# Nanobody substitutions against glycine cleavage system H protein

The target is the glycine cleavage system H protein from Gammaproteobacteria.

Target sequence: MSNLPPQLRYTESHSWVIFEDDVLLVGITDYAQNALGDIVFVESPEDGMHYQQGQQIGMIESVKTGSDIYAPVTGKVVDVNEALINSPELINEDPYSAWIYKILPASKVEIEQLLTAKDYLNLINKN

Starting nanobody, the initial reference (numbered sequentially, like the target): QVQLQESGGGLVQAGGSLRLSCAVSGISISDLHMYWYRQAPGKQRELVAIISTRRQIYYADSAKGRFTISRDNTKNTVYLQMDNLKPEDTAVYYCNARRDSDRYWGQGTQVTVSS

This is the structural model for those sequences.
Amino acid sequence: MSNLPPQLRYTESHSWVIFEDDVLLVGITDYAQNALGDIVFVESPEDGMHYQQGQQIGMIESVKTGSDIYAPVTGKVVDVNEALINSPELINEDPYSAWIYKILPASKVEIEQLLTAKDYLNLINKN
Amino acid sequence: QVQLQESGGGLVQAGGSLRLSCAVSGISISDLHMYWYRQAPGKQRELVAIISTRRQIYYADSAKGRFTISRDNTKNTVYLQMDNLKPEDTAVYYCNARRDSDRYWGQGTQVTVSS
């Protein structure tokens, strides 16, 4: 776990998000990586492509199961973390360091609507 | 309504090749991630390969360099080309399709590799 860093924003689909240098870094939460187990494959979004908020942007497969990941905001993908191609287990080791992609948001309004750590904690505790 | 039908399994000598097919009906595979799994007697089912809707591919370590997954969305069919087969590849091979948490399974096709 198990901490939910308070400076991050979160989604209902278990992404974490942080705004740095005009882009958002996006990964999956500690809750999500624990539920998946040992991760063997990360399908990153296409670098340079535009996505709408809530659109399927990639997927993560583990030895147990697979899960799709969804765009936290409308925007353009501007980078993908190539370390995850050969070392997807980095997400298990430290999910909050293992960003998956960077997205240039079309609007700051969608960022402000994302869940705080407190709201995300309430979400996962109801499950 | 959704059906996955595997074919192409059989008995082959070590070093040989087989091509498995998975024909899908009732749903278009263009919206689905497609998988091959296998289960040897007395073992847990294990993932062999994935081909995503965007044609990104994963292979388990046991399959890398020997197996090739592909999809033909116009024929609604997924393939697993298996080369340089080994006795430890003996298993029932299952096709699987996924969208989010929904999964569809085939009945499996037996692959037996003899020495």

All structures and binding effects described here are computed, not measured.

## 1. Binder positions 35, 56 and 58

With Tyr35 to Arg, Gln56 to Tyr and Tyr58 to Glu, the nanobody is predicted to bind much more loosely. In the reference, Tyr35 (CDR1) hydrogen-bonds to target Glu61. In CDR2, Gln56 bonds to the backbone of target Ser44, and Tyr58 rests against target Val40 and Phe41. The variant has no reliable pose, but a charge beside that nonpolar pair may be costly. The reference stands.

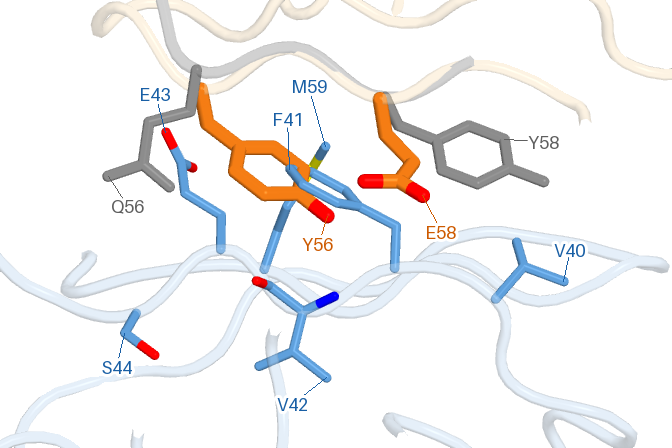
Gln56 to Tyr and Tyr58 to Glu, overlaid on the reference pose near target Val40, Phe41 and Glu43, with old side chains gray, new ones orange and target residues blue. Dashes in these pictures mark polar contacts in a single prediction; some don't hold up in repeat predictions, and the text doesn't count them.

## 2. Binder positions 98, 100 and 103

Versus the reference, the variant carrying Arg98 to Pro, Asp100 to Trp and Arg103 to Lys is modelled as a far weaker binder. In the reference CDR3, Arg98 and Arg103 form salt bridges with target Asp68 and Glu61, respectively. Proline cannot replace that charge, though without a dependable pose the cause remains open. The variant is discarded.

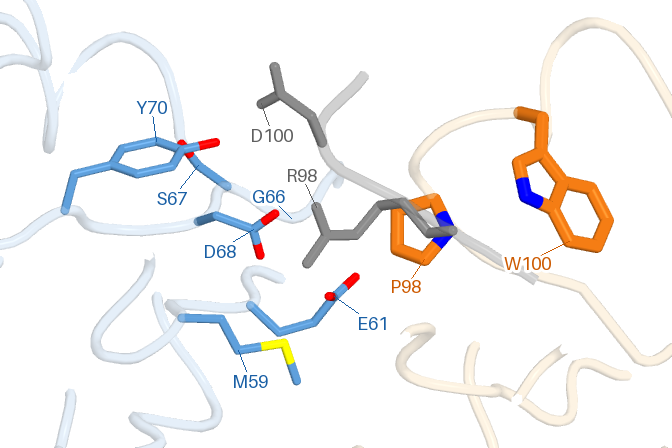
Arg98 to Pro and Asp100 to Trp, overlaid on the reference pose near target Gly66 and Asp68.

## 3. Binder positions 52, 99 and 100

The variant with Ser52 to Trp, Arg99 to Asn and Asp100 to Pro is expected to bind much less avidly than the reference. Ser52 (CDR2) hydrogen-bonds to target Glu43, while Arg99 only grazes target Asp68 and the Asp100 backbone bonds to it. The variant's placement is uncertain; tryptophan may crowd the site, and proline lacks a backbone NH to donate. None is kept.

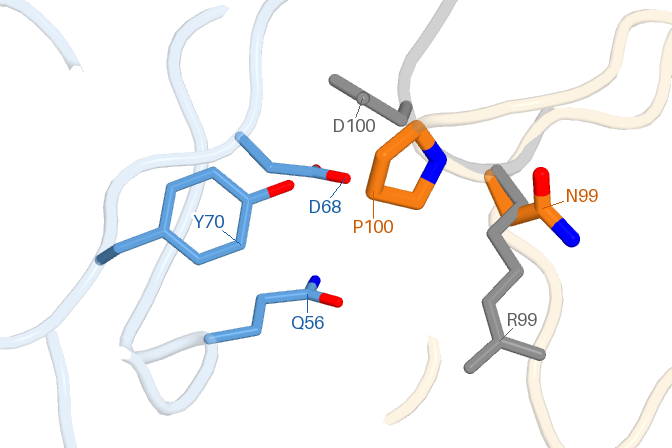
Asp100 to Pro and Arg99 to Asn, overlaid on the reference pose near target Asp68 and Tyr70.

## 4. Binder positions 33, 52 and 54

His33 to Glu, Ser52 to Lys and Arg54 to Asn are predicted to make the nanobody a far looser binder. His33 (CDR1) hydrogen-bonds to target Gln56 and Asp68, and Arg54 (CDR2) forms a salt bridge with target Glu43. No trustworthy pose emerges, but adding an acid and removing that arginine plausibly suit this acidic surface poorly. The reference is unchanged.

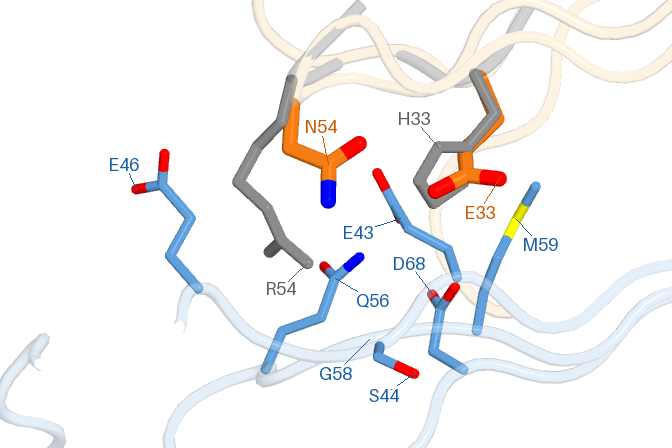
Arg54 to Asn and His33 to Glu, overlaid on the reference pose near target Glu43, Gln56 and Asp68.

## 5. Binder positions 57, 58 and 98

When Ile57 to Arg, Tyr58 to Arg and Arg98 to Lys are introduced, predicted binding declines sharply. Binder Ile57 (CDR2) only brushes target Phe41, whereas Tyr58 packs against it. The new contacts cannot be established, but extra positive charge appears insufficient in itself, even on an acidic target. The variant is dropped.

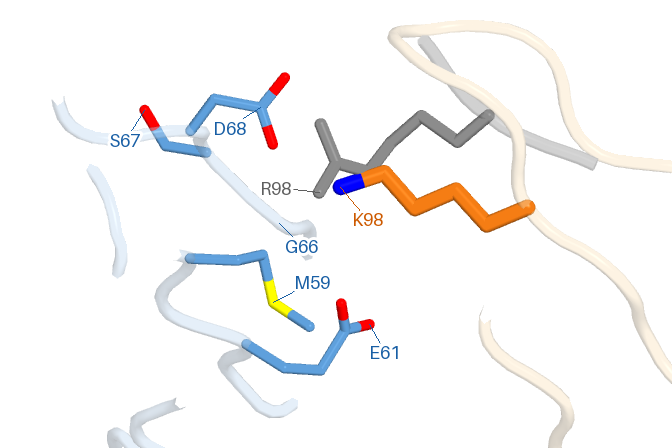
Arg98 to Lys, with target Glu61, Gly66 and Asp68.

## 6. Binder positions 52, 56 and 57

The computed interface with Ser52 to Tyr, Gln56 to Tyr and Ile57 to Leu is far worse than that of the reference. Binder Ser52 and Gln56 both contact target Glu43, and two aromatic rings may not fit there. The model finds no convincing pose to confirm this, and the reference stays.

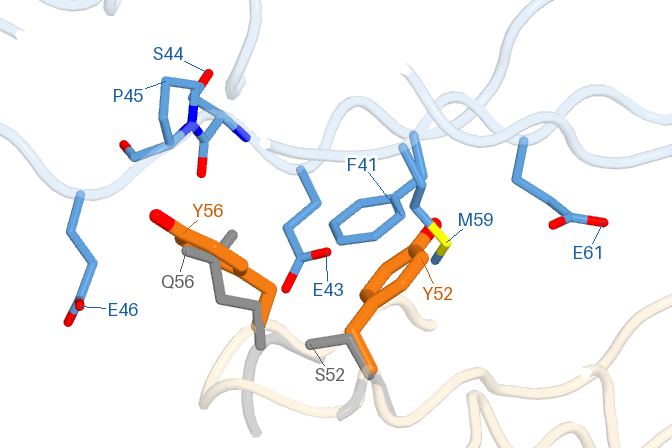
Gln56 to Tyr and Ser52 to Tyr, overlaid on the reference pose near target Phe41, Glu43 and Ser44.

## 7. Binder positions 57, 98 and 103

With Ile57 to Val, Arg98 to Lys and Arg103 to Asn, the nanobody is predicted to bind more loosely. Both replaced arginines pair with target acids. Lysine keeps the charge with fewer hydrogen-bond donors, and asparagine is shorter and neutral. Either could matter, but the pose is unresolved. Nothing is carried forward.

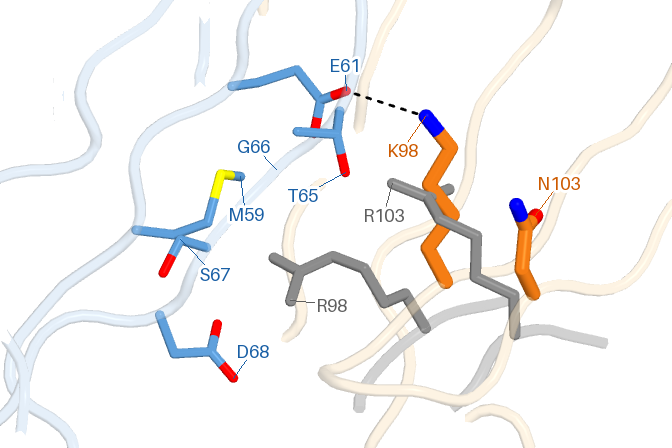
Arg98 to Lys and Arg103 to Asn, with target Glu61, Thr65 and Asp68.

## 8. Binder positions 54, 99 and 103

Versus the reference, the variant with Arg54 to Val, Arg99 to Lys and Arg103 to Gly is expected to be much the weaker binder. Besides pairing with target Glu43, Arg54 hydrogen-bonds to the backbone of target Ser44 and Ile57. Valine and glycine cannot form salt bridges, a plausible explanation in the absence of a reliable pose. The reference holds.

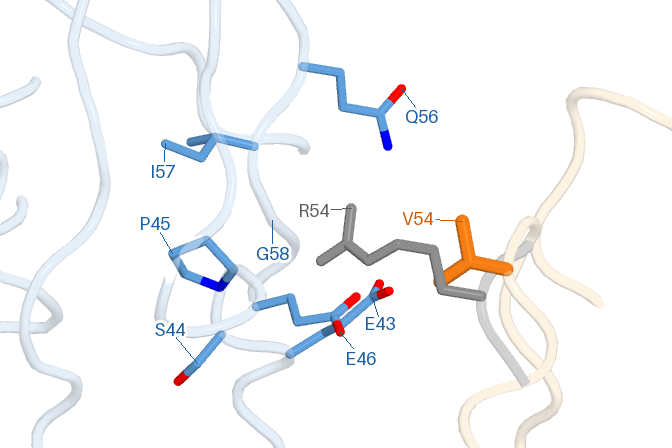
Arg54 to Val, with target Glu43, Ser44 and Ile57.

## 9. Binder positions 52, 57 and 98

The variant with Ser52 to Asp, Ile57 to Val and Arg98 to Tyr is predicted to bind far less avidly. Its pose is uncertain, but aspartate would put a like charge beside target Glu43, and tyrosine would forfeit the salt bridge to target Asp68. It is set aside.

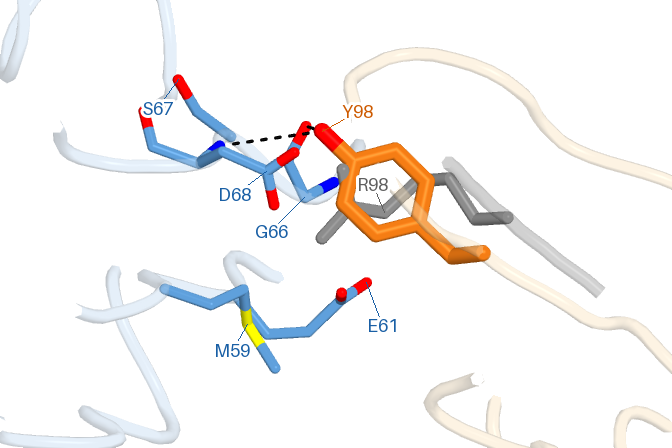
Arg98 to Tyr, with target Gly66, Ser67 and Asp68.

## 10. Binder positions 56, 99 and 100

Gln56 to Asn, Arg99 to Ile and Asp100 to Gly are expected to make the nanobody a tighter binder. The shorter Asn56 trades the bond to the target Ser44 backbone for one to target Glu43. Ile99 makes no lasting contact. Gly100 loses the backbone bond to target Asp68 but removes a negative charge from beside it. Relieved repulsion may contribute, although no substitution is isolated. All three enter the reference.

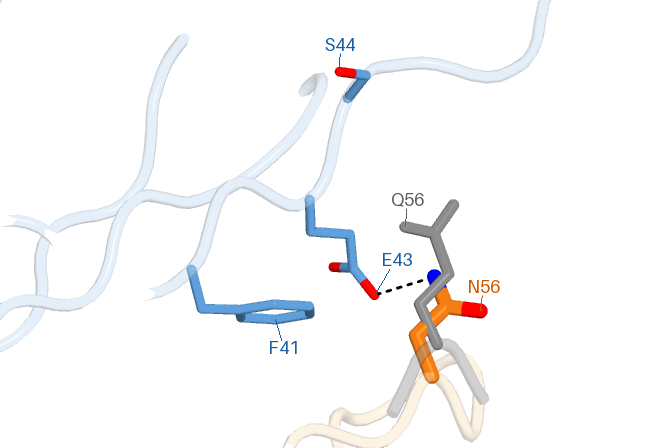
Gln56 to Asn, with target Phe41, Glu43 and Ser44.

## 11. Binder position 58

When Tyr58 to Glu is introduced alone, predicted binding declines. Tyrosine covers target Val40 and Phe41, while glutamate contacts only Phe41. A new hydrogen bond from framework Tyr37 to target Glu61 does not compensate, suggesting that this nonpolar patch is better matched by an aromatic ring than an acid. Tyr58 is retained.

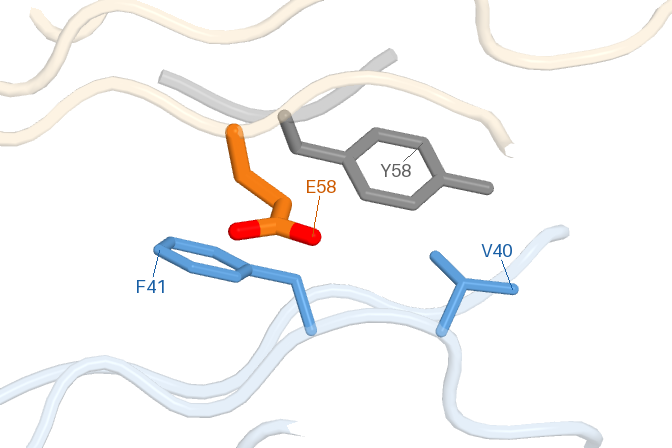
Tyr58 to Glu, with target Val40 and Phe41.

## 12. Binder positions 52, 56 and 100

The modelled interface with Ser52 to Asn, Asn56 to Ser and Gly100 to Ala is far worse than the reference's. Ser52 and Asn56 both hydrogen-bond to target Glu43, and Gly100 lies at the edge of target Asp68. With no dependable pose, the contacts do not explain why such modest changes cost so much. The reference is kept.

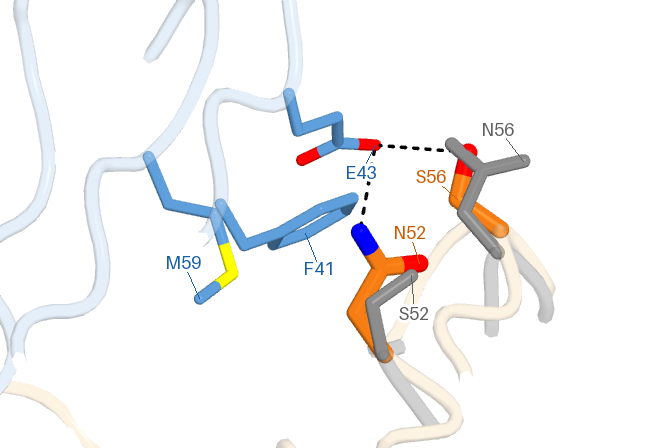
Ser52 to Asn and Asn56 to Ser, with target Phe41, Glu43 and Met59.

## 13. Binder positions 50, 54 and 98

With Ile50 to Glu, Arg54 to Lys and Arg98 to Tyr, the nanobody is predicted to bind much more loosely. Ile50 (CDR2) lies against target Glu61, so glutamate there may be repelled, while tyrosine again cannot pair with target Asp68. The variant cannot be placed reliably and is not adopted.

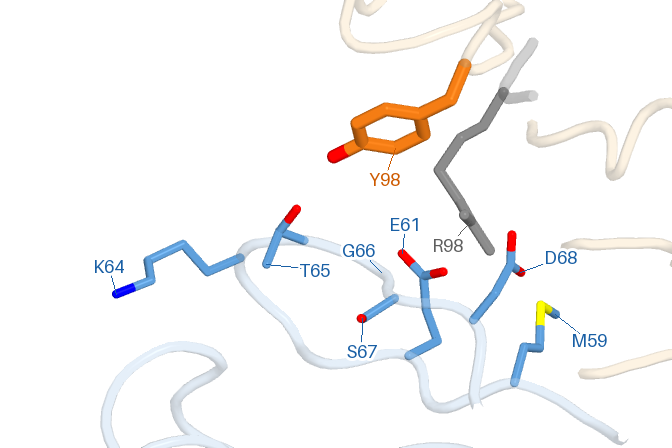
Arg98 to Tyr, overlaid on the reference pose near target Glu61, Gly66 and Asp68.

## 14. Binder positions 32, 35 and 56

Versus the reference, the variant with Leu32 to Phe, Tyr35 to His and Asn56 to Ser is modelled as a far stronger binder. Neither residue at position 32 (CDR1) makes steady target contact. His35 keeps the hydrogen bond to target Glu61 without tyrosine's packing, and Ser56 keeps its bond to target Glu43 while adding contact with Phe41.

CDR3 contacts also shift. Arg98 takes over the Glu61 salt bridge from Arg103, which now bonds to target Thr65, and the Gly100 backbone bonds to target Asp68. The smaller histidine may allow this rearrangement, but the substitutions' contributions cannot be separated. All three are carried forward.

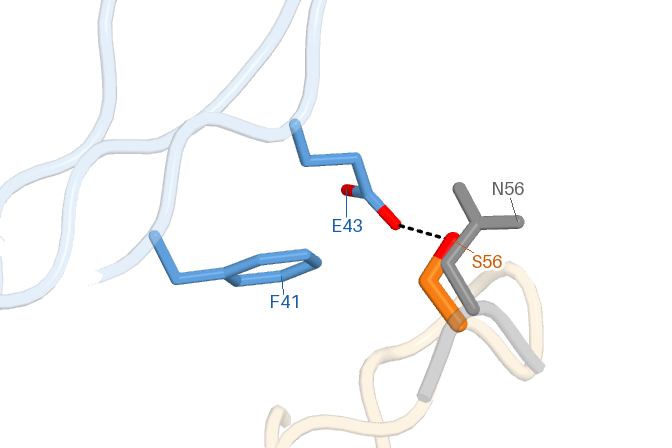
Asn56 to Ser, with target Phe41 and Glu43.

## 15. Binder position 50

The Ile50 to Met variant is predicted to bind more avidly than the reference. Isoleucine packs only against target Glu61, whereas methionine also reaches target Phe41 and Met59. Its longer, flexible side chain probably fills this space better. Binder Arg103 also gains a hydrogen bond to the backbone of target Gly66. Met50 is adopted.

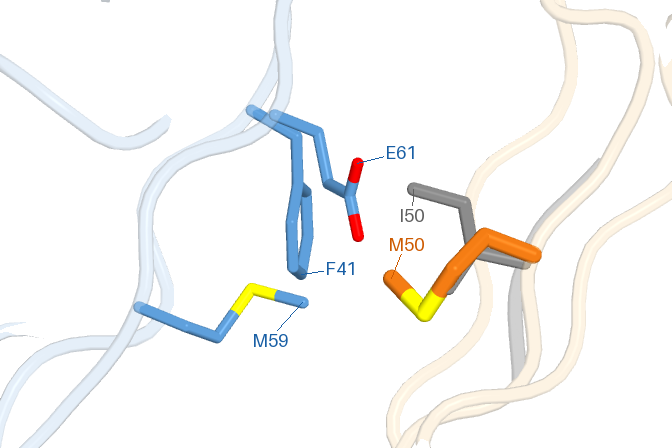
Ile50 to Met, with target Phe41, Met59 and Glu61.

## Final design and what the predictions favor

The best design is variant 15, with Phe32, His35, Met50, Ser56, Ile99 and Gly100. It has a confidently modelled interface and is predicted to bind far better than the starting nanobody.

Final sequence: QVQLQESGGGLVQAGGSLRLSCAVSGISISDFHMHWYRQAPGKQRELVAMISTRRSIYYADSAKGRFTISRDNTKNTVYLQMDNLKPEDTAVYYCNARIGSDRYWGQGTQVTVSS

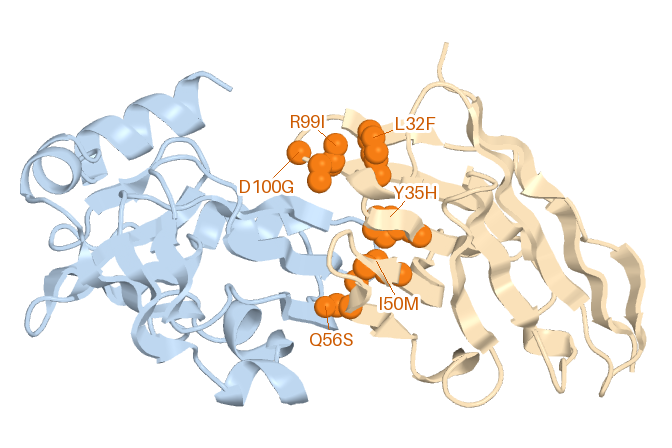
The final complex, with the target pale blue, the binder pale orange and side chains that differ from the start as orange spheres.

The predictions favor a binder that meets three target acids with hydrogen-bond donors and well-placed positive charges. Target Glu43 takes binder Arg54 and the small hydroxyl side chains of Ser52 and Ser56. Target Glu61 takes His35, target Asp68 takes His33 and the Gly100 backbone, and Arg98 bridges both acids. Binder Arg103 adds bonds to target Thr65 and Gly66.

The nonpolar surface of target Val40, Phe41 and Met59 favors an aromatic ring at binder position 58 and a flexible hydrophobic side chain at 50, the only positions tested singly. Framework Tyr37 and Leu47 also contact target Lys64 and Val63, respectively.

The predictions disfavor an acid at binder position 58. On the weaker evidence of combined substitutions, they also argue against acids at 33, 50, 52 or 100, bulky rings at 52 or 56, and replacing Ser52, Arg54, Arg98 or Arg103.